Student: Which surface of the target does this nanobody cover? The target is stage II sporulation protein R from Lachnospiraceae, or possibly one domain of it: MNKNWKKGIFFLLLFLAVMPMIHMYREQRMQKEIAEKILRFHVIANSDSREDQELKLKVRDAVGLYMKDQMKEVTNRKEAEETANANLKKIEKVAEDVIAKEGRSYTVNAFIGPVDFPLKTYGAYSFPAGTYEAVEVVIGEGAGKNWWCVMYPNMCFQGSMYEVIDEKAETSLQEVLTQEEYDSIIEDSDYKIQFKYLSFLNHYL

The starting nanobody is: EVQLVESGGGLVQTGDSLRLSCAASGSNVSHSLMAWFRQAPGKQRELVARVSGSGETYYADFAKVRFTISRDTAKQTVYLQMSSLRPEDTAVYYCAVPYFEDTYWGQGTQVTVSS

A model of the two together, with the target as the first chain:
């Protein structure tokens, strides 16, 4: 066998071993870079009862709307955090007012800090799992299922996978994220075209 | 998936102290809220205390003076130090962690306080 053939096989095998490690490193770095640029939102219900789960969604909507108004002039995650932190007591009050309107009397505690989020998809956007700075709102005992969204840029009203993406939210993501970061979270036909192209190449290998 | 294992329950006398522990495994919950609940016979389960991922604590009114919640993030463990125990503290104590889409519960540890 030609020594050049054996060297070619060795370098191919080395390439195949290294590429997954480079890919994993890039994905971890990408999540951290995205997390530096967004502020997330997390609401924990009092219980798993239907009434408490419905109440959680009403609290989410009211707090999301209130904070959207408070963040009109915010241009980065740091400013969003400062604004949210300055508003923690008002966030609690907005939530408690919704709760009282629904005939309930739960207390609400709001915090800001690091929170572990799952992979979450909002319309065409999938945000990677990991640690994010977030506003956390706990209703009553906090024994119920959770709701997750993005407070900055505001995407809290886009919880359904079939929901039409607000043009403002799309523009805000493009302004907040680098092109590479934006491309990493958006699900589009370019990814499927690239996969199809790789499948086509299998015929010639 | 999060697995929670409580320990430290038992039979004690009025006035005694007891330390409960809850170890989390299966997933990294270092930034998750962790909580203690209790359920006495014939009563509904109620919050005792919780601690956020950033260390913010909250206590039910009955627990504010006599109980202390703490966590060891490196060990993924939450503790409940209970002091000046009373017969009305007799209950099964549950650890709870809201993690991702669900809240995970341990199987509970029995605390019995005799007169």
């Amino acid at each position: 066998m030609n020594k050049n053939w054996k060297k070619g096989i060795f370098f191919l095998l080395l390439f195949l071993a290294v590429m997954p490690m480079i890919h994993m490193y890039r994905e971890q770095r990408m999540q951290k870079e995205i997390a530096e640029k967004i502020l997330r939102f997390h609401v924990i219900a009092n219980s798993d009862s239907r009434e408490d789960q419905e109440l959680k969604l009403k609290v989410r909507d009211a707090v999301g709307l209130y904070m959207k108004d408070q963040m009109k002039e915010v241009t980065n995650r740091k400013e969003a955090e400062e604004t949210a932190n300055a508003n923690l007591k008002k966030i609690e009050k907005v939530a408690e007012d919704v709760i009282a309107k629904e005939g309930r009397s739960y207390t609400v505690n709001a915090f800001i800090g690091p929170v572990d989020f799952p992979l979450k998809t909002y319309g065409a956007y999938s945000f990677p799992a990991g640690t994010y700075e977030a506003v956390e709102v706990v209703i009553g005992e906090g024994a119920g299922k959770n709701w997750w969204c993005v407070m900055y840029p505001n995407m809290c009203f886009q919880g359904s996978m079939y929901e039409v993406i607000d043009e403002k939210a799309e523009t805000s993501l493009q302004e907040v994220l680098t092109q590479e970061e934006y491309d990493s979270i958006i699900e589009d036909s370019d990814y499927k075209i690239q996969f199809k192209y790789l499948s086509f190449l299998n015929h010639y290998l | 998936e999060v697995q929670l294992v409580e320990s430290g329950g038992g039979l004690v006398q009025t006035g005694d102290s007891l330390r409960l522990s809850c170890a989390a495994s299966g997933s990294n919950v270092s930034h998750s809220l962790m909580a203690w609940f209790r359920q006495a016979p014939g009563k509904q389960r109620e919050l005792v205390a919780r601690v956020s991922g950033s260390g913010e604590t909250y206590y039910a009114d009955f627990a504010k003076v006599r109980f202390t919640i703490s966590r060891d993030t490196a060990k993924q463990t939450v503790y409940l130090q209970m002091s000046s125990l009373r017969p009305e503290d007799t209950a099964v104590y549950y650890c709870a962690v809201p993690y991702f889409e669900d809240t995970y519960w341990g199987q509970g540890t029995q605390v019995t306080v005799s007169s």

Tutor: It covers several strands and their adjoining loops, where hydrophobic side chains lie among polar groups and exposed backbone. All structures and binding outcomes here are model predictions, so experiments might show something different. Numbering is sequential along each chain and follows no antibody scheme.

Student: Call the best design so far the parent. R50N changes the binder's Arg50 in CDR2, which lies against the target's Val138 and hydrogen-bonds to its Asn109 and Gly140 backbone. Would this variant outcompete the parent?

Tutor: No, it is predicted to lose by a wide margin, and no reliable bound arrangement emerges. Asparagine can donate hydrogen bonds, but it is probably too short to reach both partners while covering the valine.

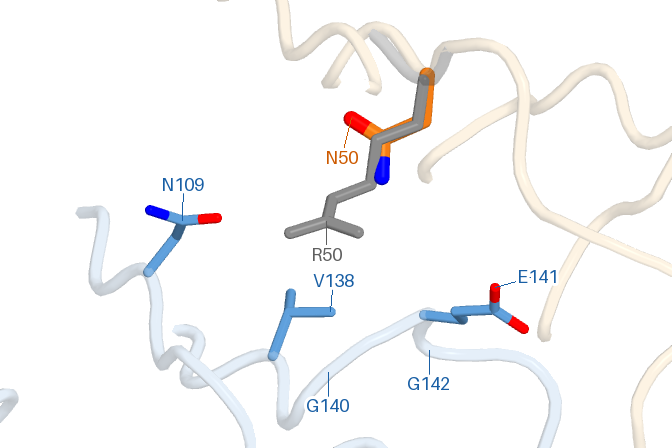
R50N is overlaid on the parent's pose, with the old side chain gray, the new one orange and target residues, including Asn109, Val138 and Gly140, blue. Dashes in these pictures mark polar contacts in a single prediction; the text counts only contacts that most of the models share.

Student: The binder's Leu33, in CDR1, only grazes the target's Ile44, Glu136 and Val138. How does L33N look for binding?

Tutor: Very poor; predicted binding deteriorates sharply, and the nanobody's placement becomes uncertain. Even with such light contact, leucine may shelter a mostly hydrophobic patch, where an amide would give up water for little return.

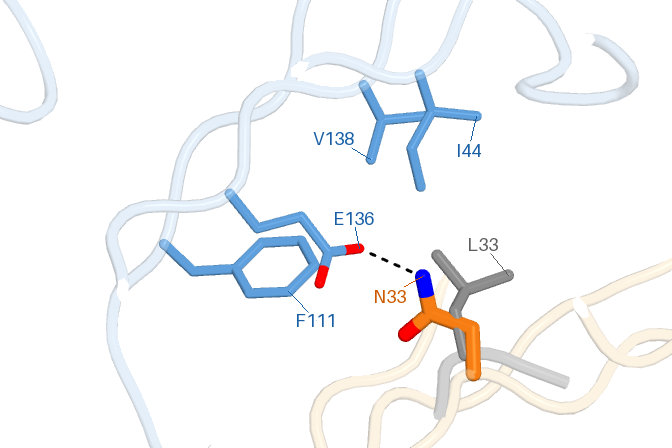
L33N is shown beside the target's Ile44, Phe111, Glu136 and Val138.

Student: In CDR3, Thr103 hydrogen-bonds to the backbone of the target's Gly144. Is binding enhanced by T103D?

Tutor: No, it is expected to be greatly diminished, with no trustworthy pose to inspect. Threonine's hydroxyl can donate a hydrogen bond and a charged aspartate side chain cannot, which may matter beside this stretch of backbone.

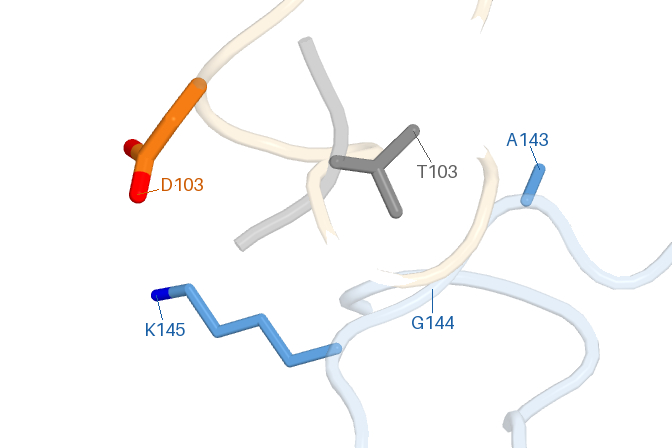
T103D is overlaid on the parent's pose near the target's Ala143, Gly144 and Lys145.

Student: Also in CDR3, Glu101 forms a salt bridge with the target's Lys120. Does the E101Q variant retain less affinity than the parent?

Tutor: Yes, far less in the prediction, and its contacts cannot be assigned with confidence. Glutamine keeps nearly the same size and shape, so the missing negative charge is the likely cause.

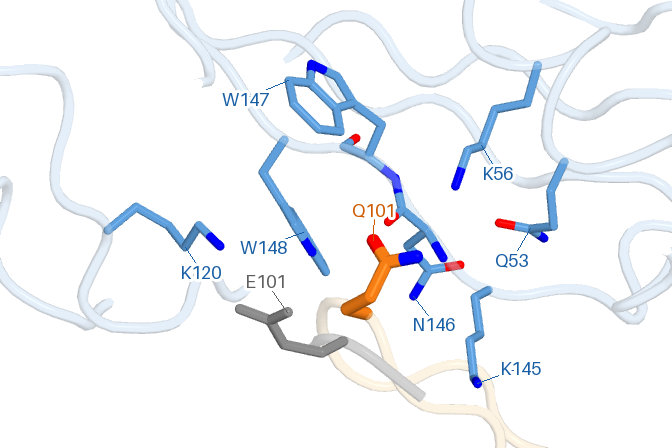
E101Q is placed on the parent's pose among target residues including Lys120, Lys145, Asn146 and Trp148.

Student: Tyr58 in CDR2 rests against the target's Asn109. Would the Y58M variant outcompete the parent?

Tutor: No, it would be expected to lose heavily, and no convincing complex emerges. A flat, rigid ring may give the target's asparagine a surface that flexible methionine cannot supply.

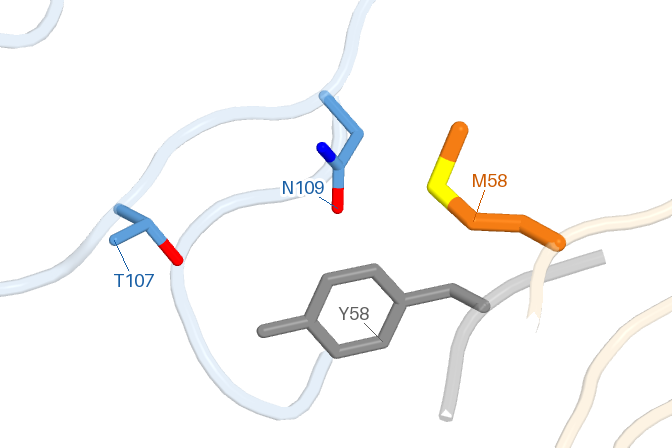
Y58M is shown next to the target's Thr107 and Asn109.

Student: Back at the binder's Glu101, the partner of the target's Lys120, how does E101G look?

Tutor: Poor; computed binding falls steeply, leaving the pose unresolved. Glycine may loosen the loop, but the simplest reading is that both it and glutamine lack the charge that pairs with the lysine.

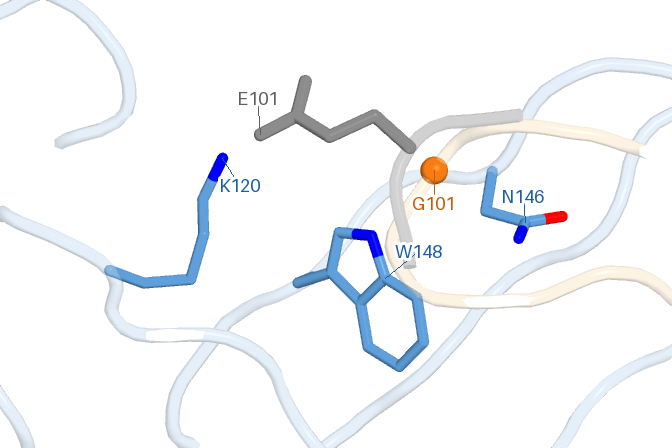
E101G is overlaid on the parent's pose beside the target's Lys120, Asn146 and Trp148.

Student: T103P replaces the binder's Thr103, with its hydrogen bond to the target's Gly144 backbone. Does that enhance binding?

Tutor: No, modelled binding is much diminished, and there is no dependable picture of the interface. Like aspartate, proline lacks the hydroxyl, which could account for both results. Its ring may also strain the backbone at the end of CDR3.

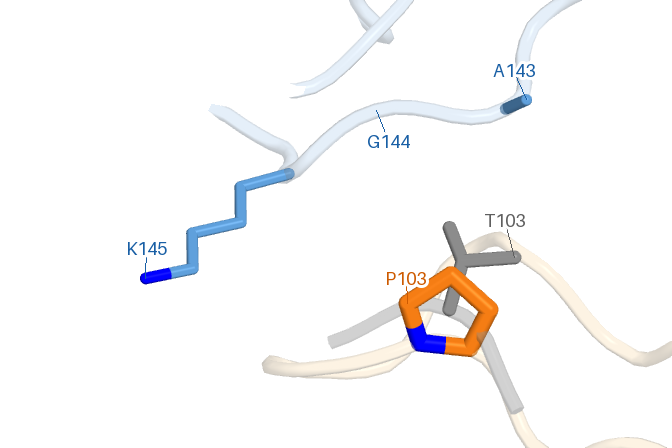
T103P is shown with the target's Ala143, Gly144 and Lys145.

Student: Phe100 in CDR3 sits against the target's Phe117 and Pro118, and its backbone hydrogen-bonds to the target's Asn146. Does F100K retain less affinity than the parent?

Tutor: Yes, its predicted affinity is far lower, and the nanobody cannot be placed reliably. A long, positively charged side chain may be unwelcome beside those nonpolar residues. This replacement alone cannot separate the effect of adding lysine from that of removing the ring.

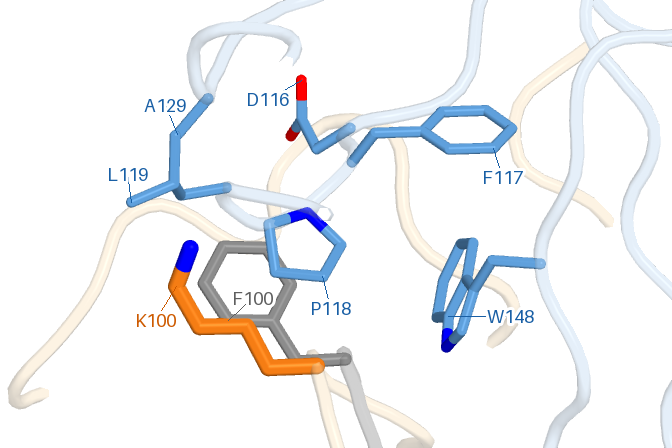
F100K is placed on the parent's pose near target residues including Asp116, Phe117, Pro118 and Trp148.

Student: R50D puts an acid where the binder's Arg50 reaches the target's Asn109, Val138 and Gly140. Would it outcompete the parent?

Tutor: No, it is predicted to lose, with no well-defined bound position. Aspartate and asparagine both lack arginine's reach and positive charge, a plausible shared cause. The contacts don't explain why this loss is milder.

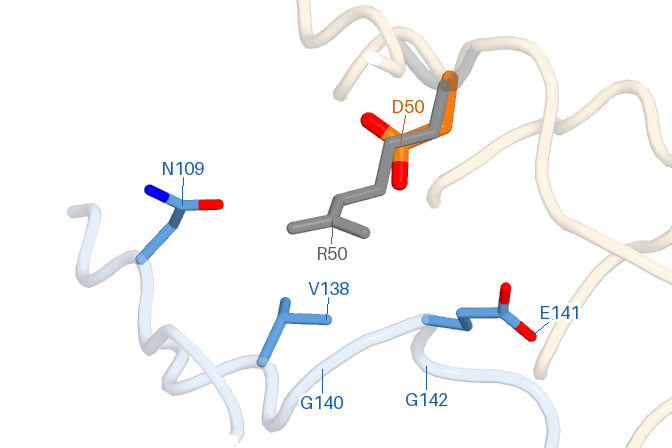
R50D is overlaid on the parent's pose near target residues including Asn109, Val138, Gly140 and Glu141.

Student: How does L33D look, where the binder's leucine brushes the target's Ile44, Glu136 and Val138?

Tutor: Poor; binding deteriorates in the prediction, and the geometry is again uncertain. Both polar replacements suggest that this spot prefers a hydrophobic side chain, though it is unclear why aspartate costs less than asparagine.

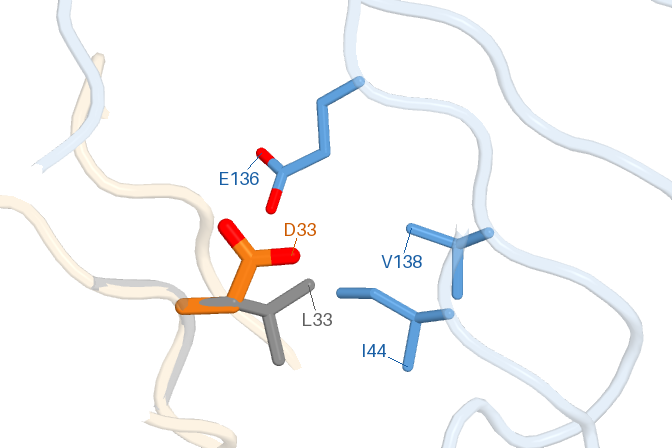
L33D is placed on the parent's pose beside the target's Ile44, Glu136 and Val138.

Student: Y58I swaps the binder's ring against the target's Asn109 for a branched side chain. Is binding enhanced?

Tutor: No, it is computed to be diminished, though less severely than with methionine. No credible pose shows the new contacts, but the two results suggest that hydrophobicity alone cannot stand in for tyrosine.

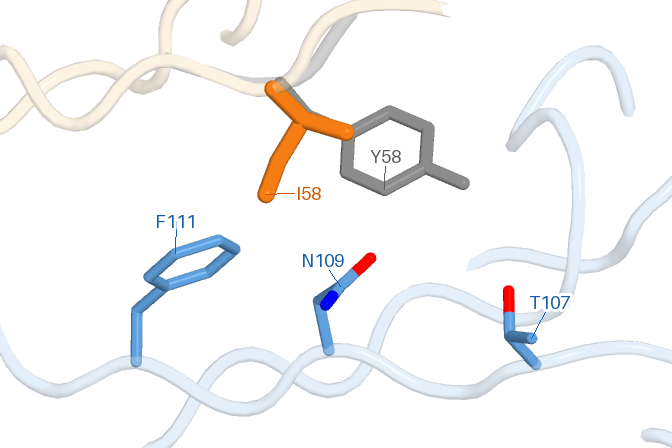
Y58I is shown with the target's Thr107, Asn109 and Phe111.

Student: Glu56 in CDR2 leans on the target's Phe111. Does the E56N variant retain less affinity than the parent?

Tutor: No, it is predicted to hold far more, and it becomes the new parent. The binder's Asn56 still lies against the same phenylalanine, so the contact alone doesn't explain the gain. One possibility is that a shorter, neutral amide is easier to draw out of water beside an aromatic ring than a carboxylate is.

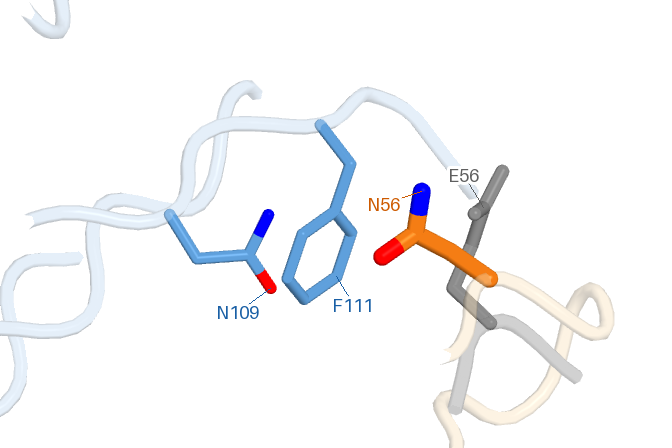
E56N is shown beside the target's Asn109 and Phe111.

Student: In this parent, the binder's Phe100 touches the target's Asp116, Phe117 and Pro118, and its backbone bonds to the target's Asn146. Would adding F100G outcompete E56N alone?

Tutor: Yes, the prediction is that it would, so the parent now carries both replacements. Gly100 gives up the ring's packing, but its backbone hydrogen-bonds to both Asn146 and Trp148 of the target. Elsewhere, the backbones of the binder's Ser30 and His31 gain hydrogen bonds to the target's Asp116. The binder's Arg50 regains its bond to the target's Asn109, absent with E56N alone, while its Tyr58 loses one to the target's Thr107.

Removing the side chain may let the loops settle into better hydrogen-bonding positions. Since the ring seems dispensable, lysine's trouble probably comes from its own charge or bulk.

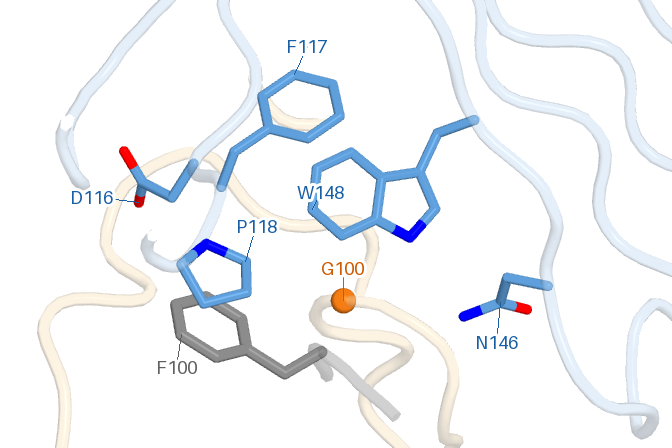
F100G is shown among the target's Asp116, Phe117, Pro118, Asn146 and Trp148.

Student: The binder's Asn56 now makes only glancing contact with the target's Phe111. How does N56P look for binding?

Tutor: Very poor; predicted binding drops far below the parent's, so asparagine stays. Proline does sit more fully against that phenylalanine. The binder's His31 also gains a backbone-to-backbone hydrogen bond with the target's Asp116, and its Ser54 meets the target's Gly113. However, the binder's Tyr58 loses its packing against the target's Asn109. Proline's rigidity may reshape CDR2 at a cost that the added contacts cannot repay.

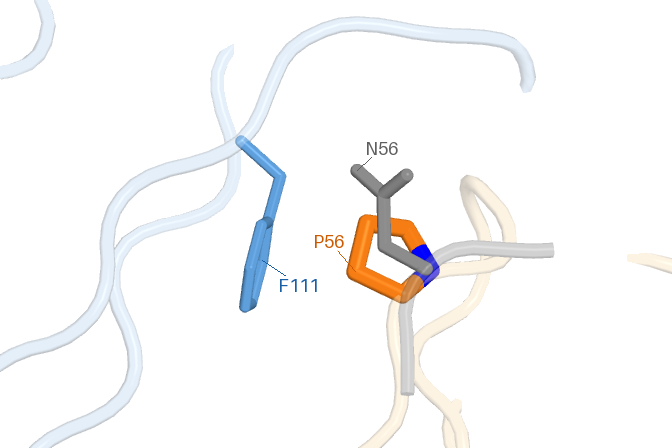
N56P is shown next to the target's Phe111.

Student: In the parent, the binder's Tyr58 still rests on the target's Asn109. Does the Y58L variant retain less affinity?

Tutor: Yes, it is expected to retain much less. Leucine scarcely reaches that asparagine, and the backbone of the binder's framework residue Leu47 loses its hydrogen bond to the target's Glu141. Together with methionine and isoleucine, this suggests that tyrosine's shape, and perhaps its hydroxyl, helps seat this side of the nanobody.

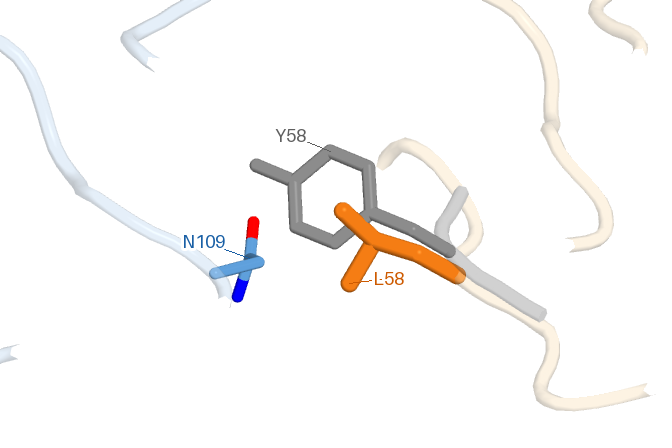
Y58L is shown beside the target's Asn109.

Student: Which design comes out best overall?

Tutor: The one carrying E56N and F100G, which has a confidently modelled interface and is predicted to bind far better than the starting nanobody. Its sequence is: EVQLVESGGGLVQTGDSLRLSCAASGSNVSHSLMAWFRQAPGKQRELVARVSGSGNTYYADFAKVRFTISRDTAKQTVYLQMSSLRPEDTAVYYCAVPYGEDTYWGQGTQVTVSS

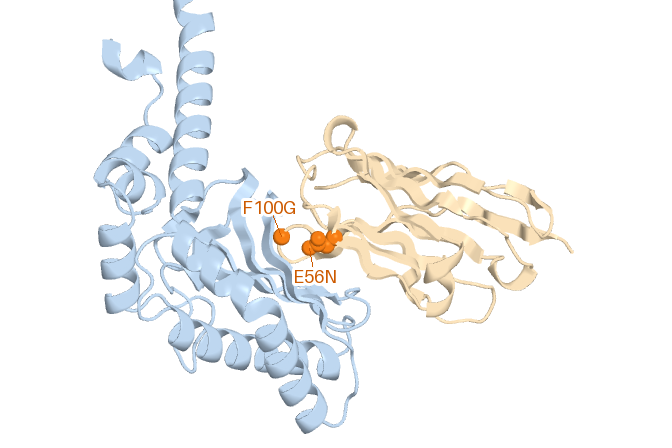
The final complex is shown with the target pale blue, the binder pale orange and the E56N and F100G sites as orange spheres.

Student: What does this target want from a binder, then?

Tutor: In CDR2, the predictions favor a long hydrogen-bond donor, Arg50, spanning the target's Asn109, Val138 and Gly140, with aromatic Tyr58 against that same asparagine and neutral Asn56 near the target's Phe111. In CDR1, they favor hydrophobic Leu33, which ends up against that phenylalanine too. In CDR3, they favor tiny Gly100, bonding through its backbone to the target's Asn146 and Trp148, and acidic Glu101 opposite the target's Lys120. The binder's Thr103 also seems worth keeping, although it is not among the main final contacts.

Other modelled contacts are untested by replacement. The binder's Ser30, His31 and Tyr99 line the target from Pro114 to Pro118, and its Asp102 pairs with the target's Lys145. Its framework residues Phe37, Leu47 and Trp105 cover the target's loop at Glu141 and Ala143.

On the binder, the predictions argue against short polar residues at 33 and 50, aliphatic substitutes at 58, lysine at 100, losing the charge at 101, aspartate at 103, and proline at either 56 or 103.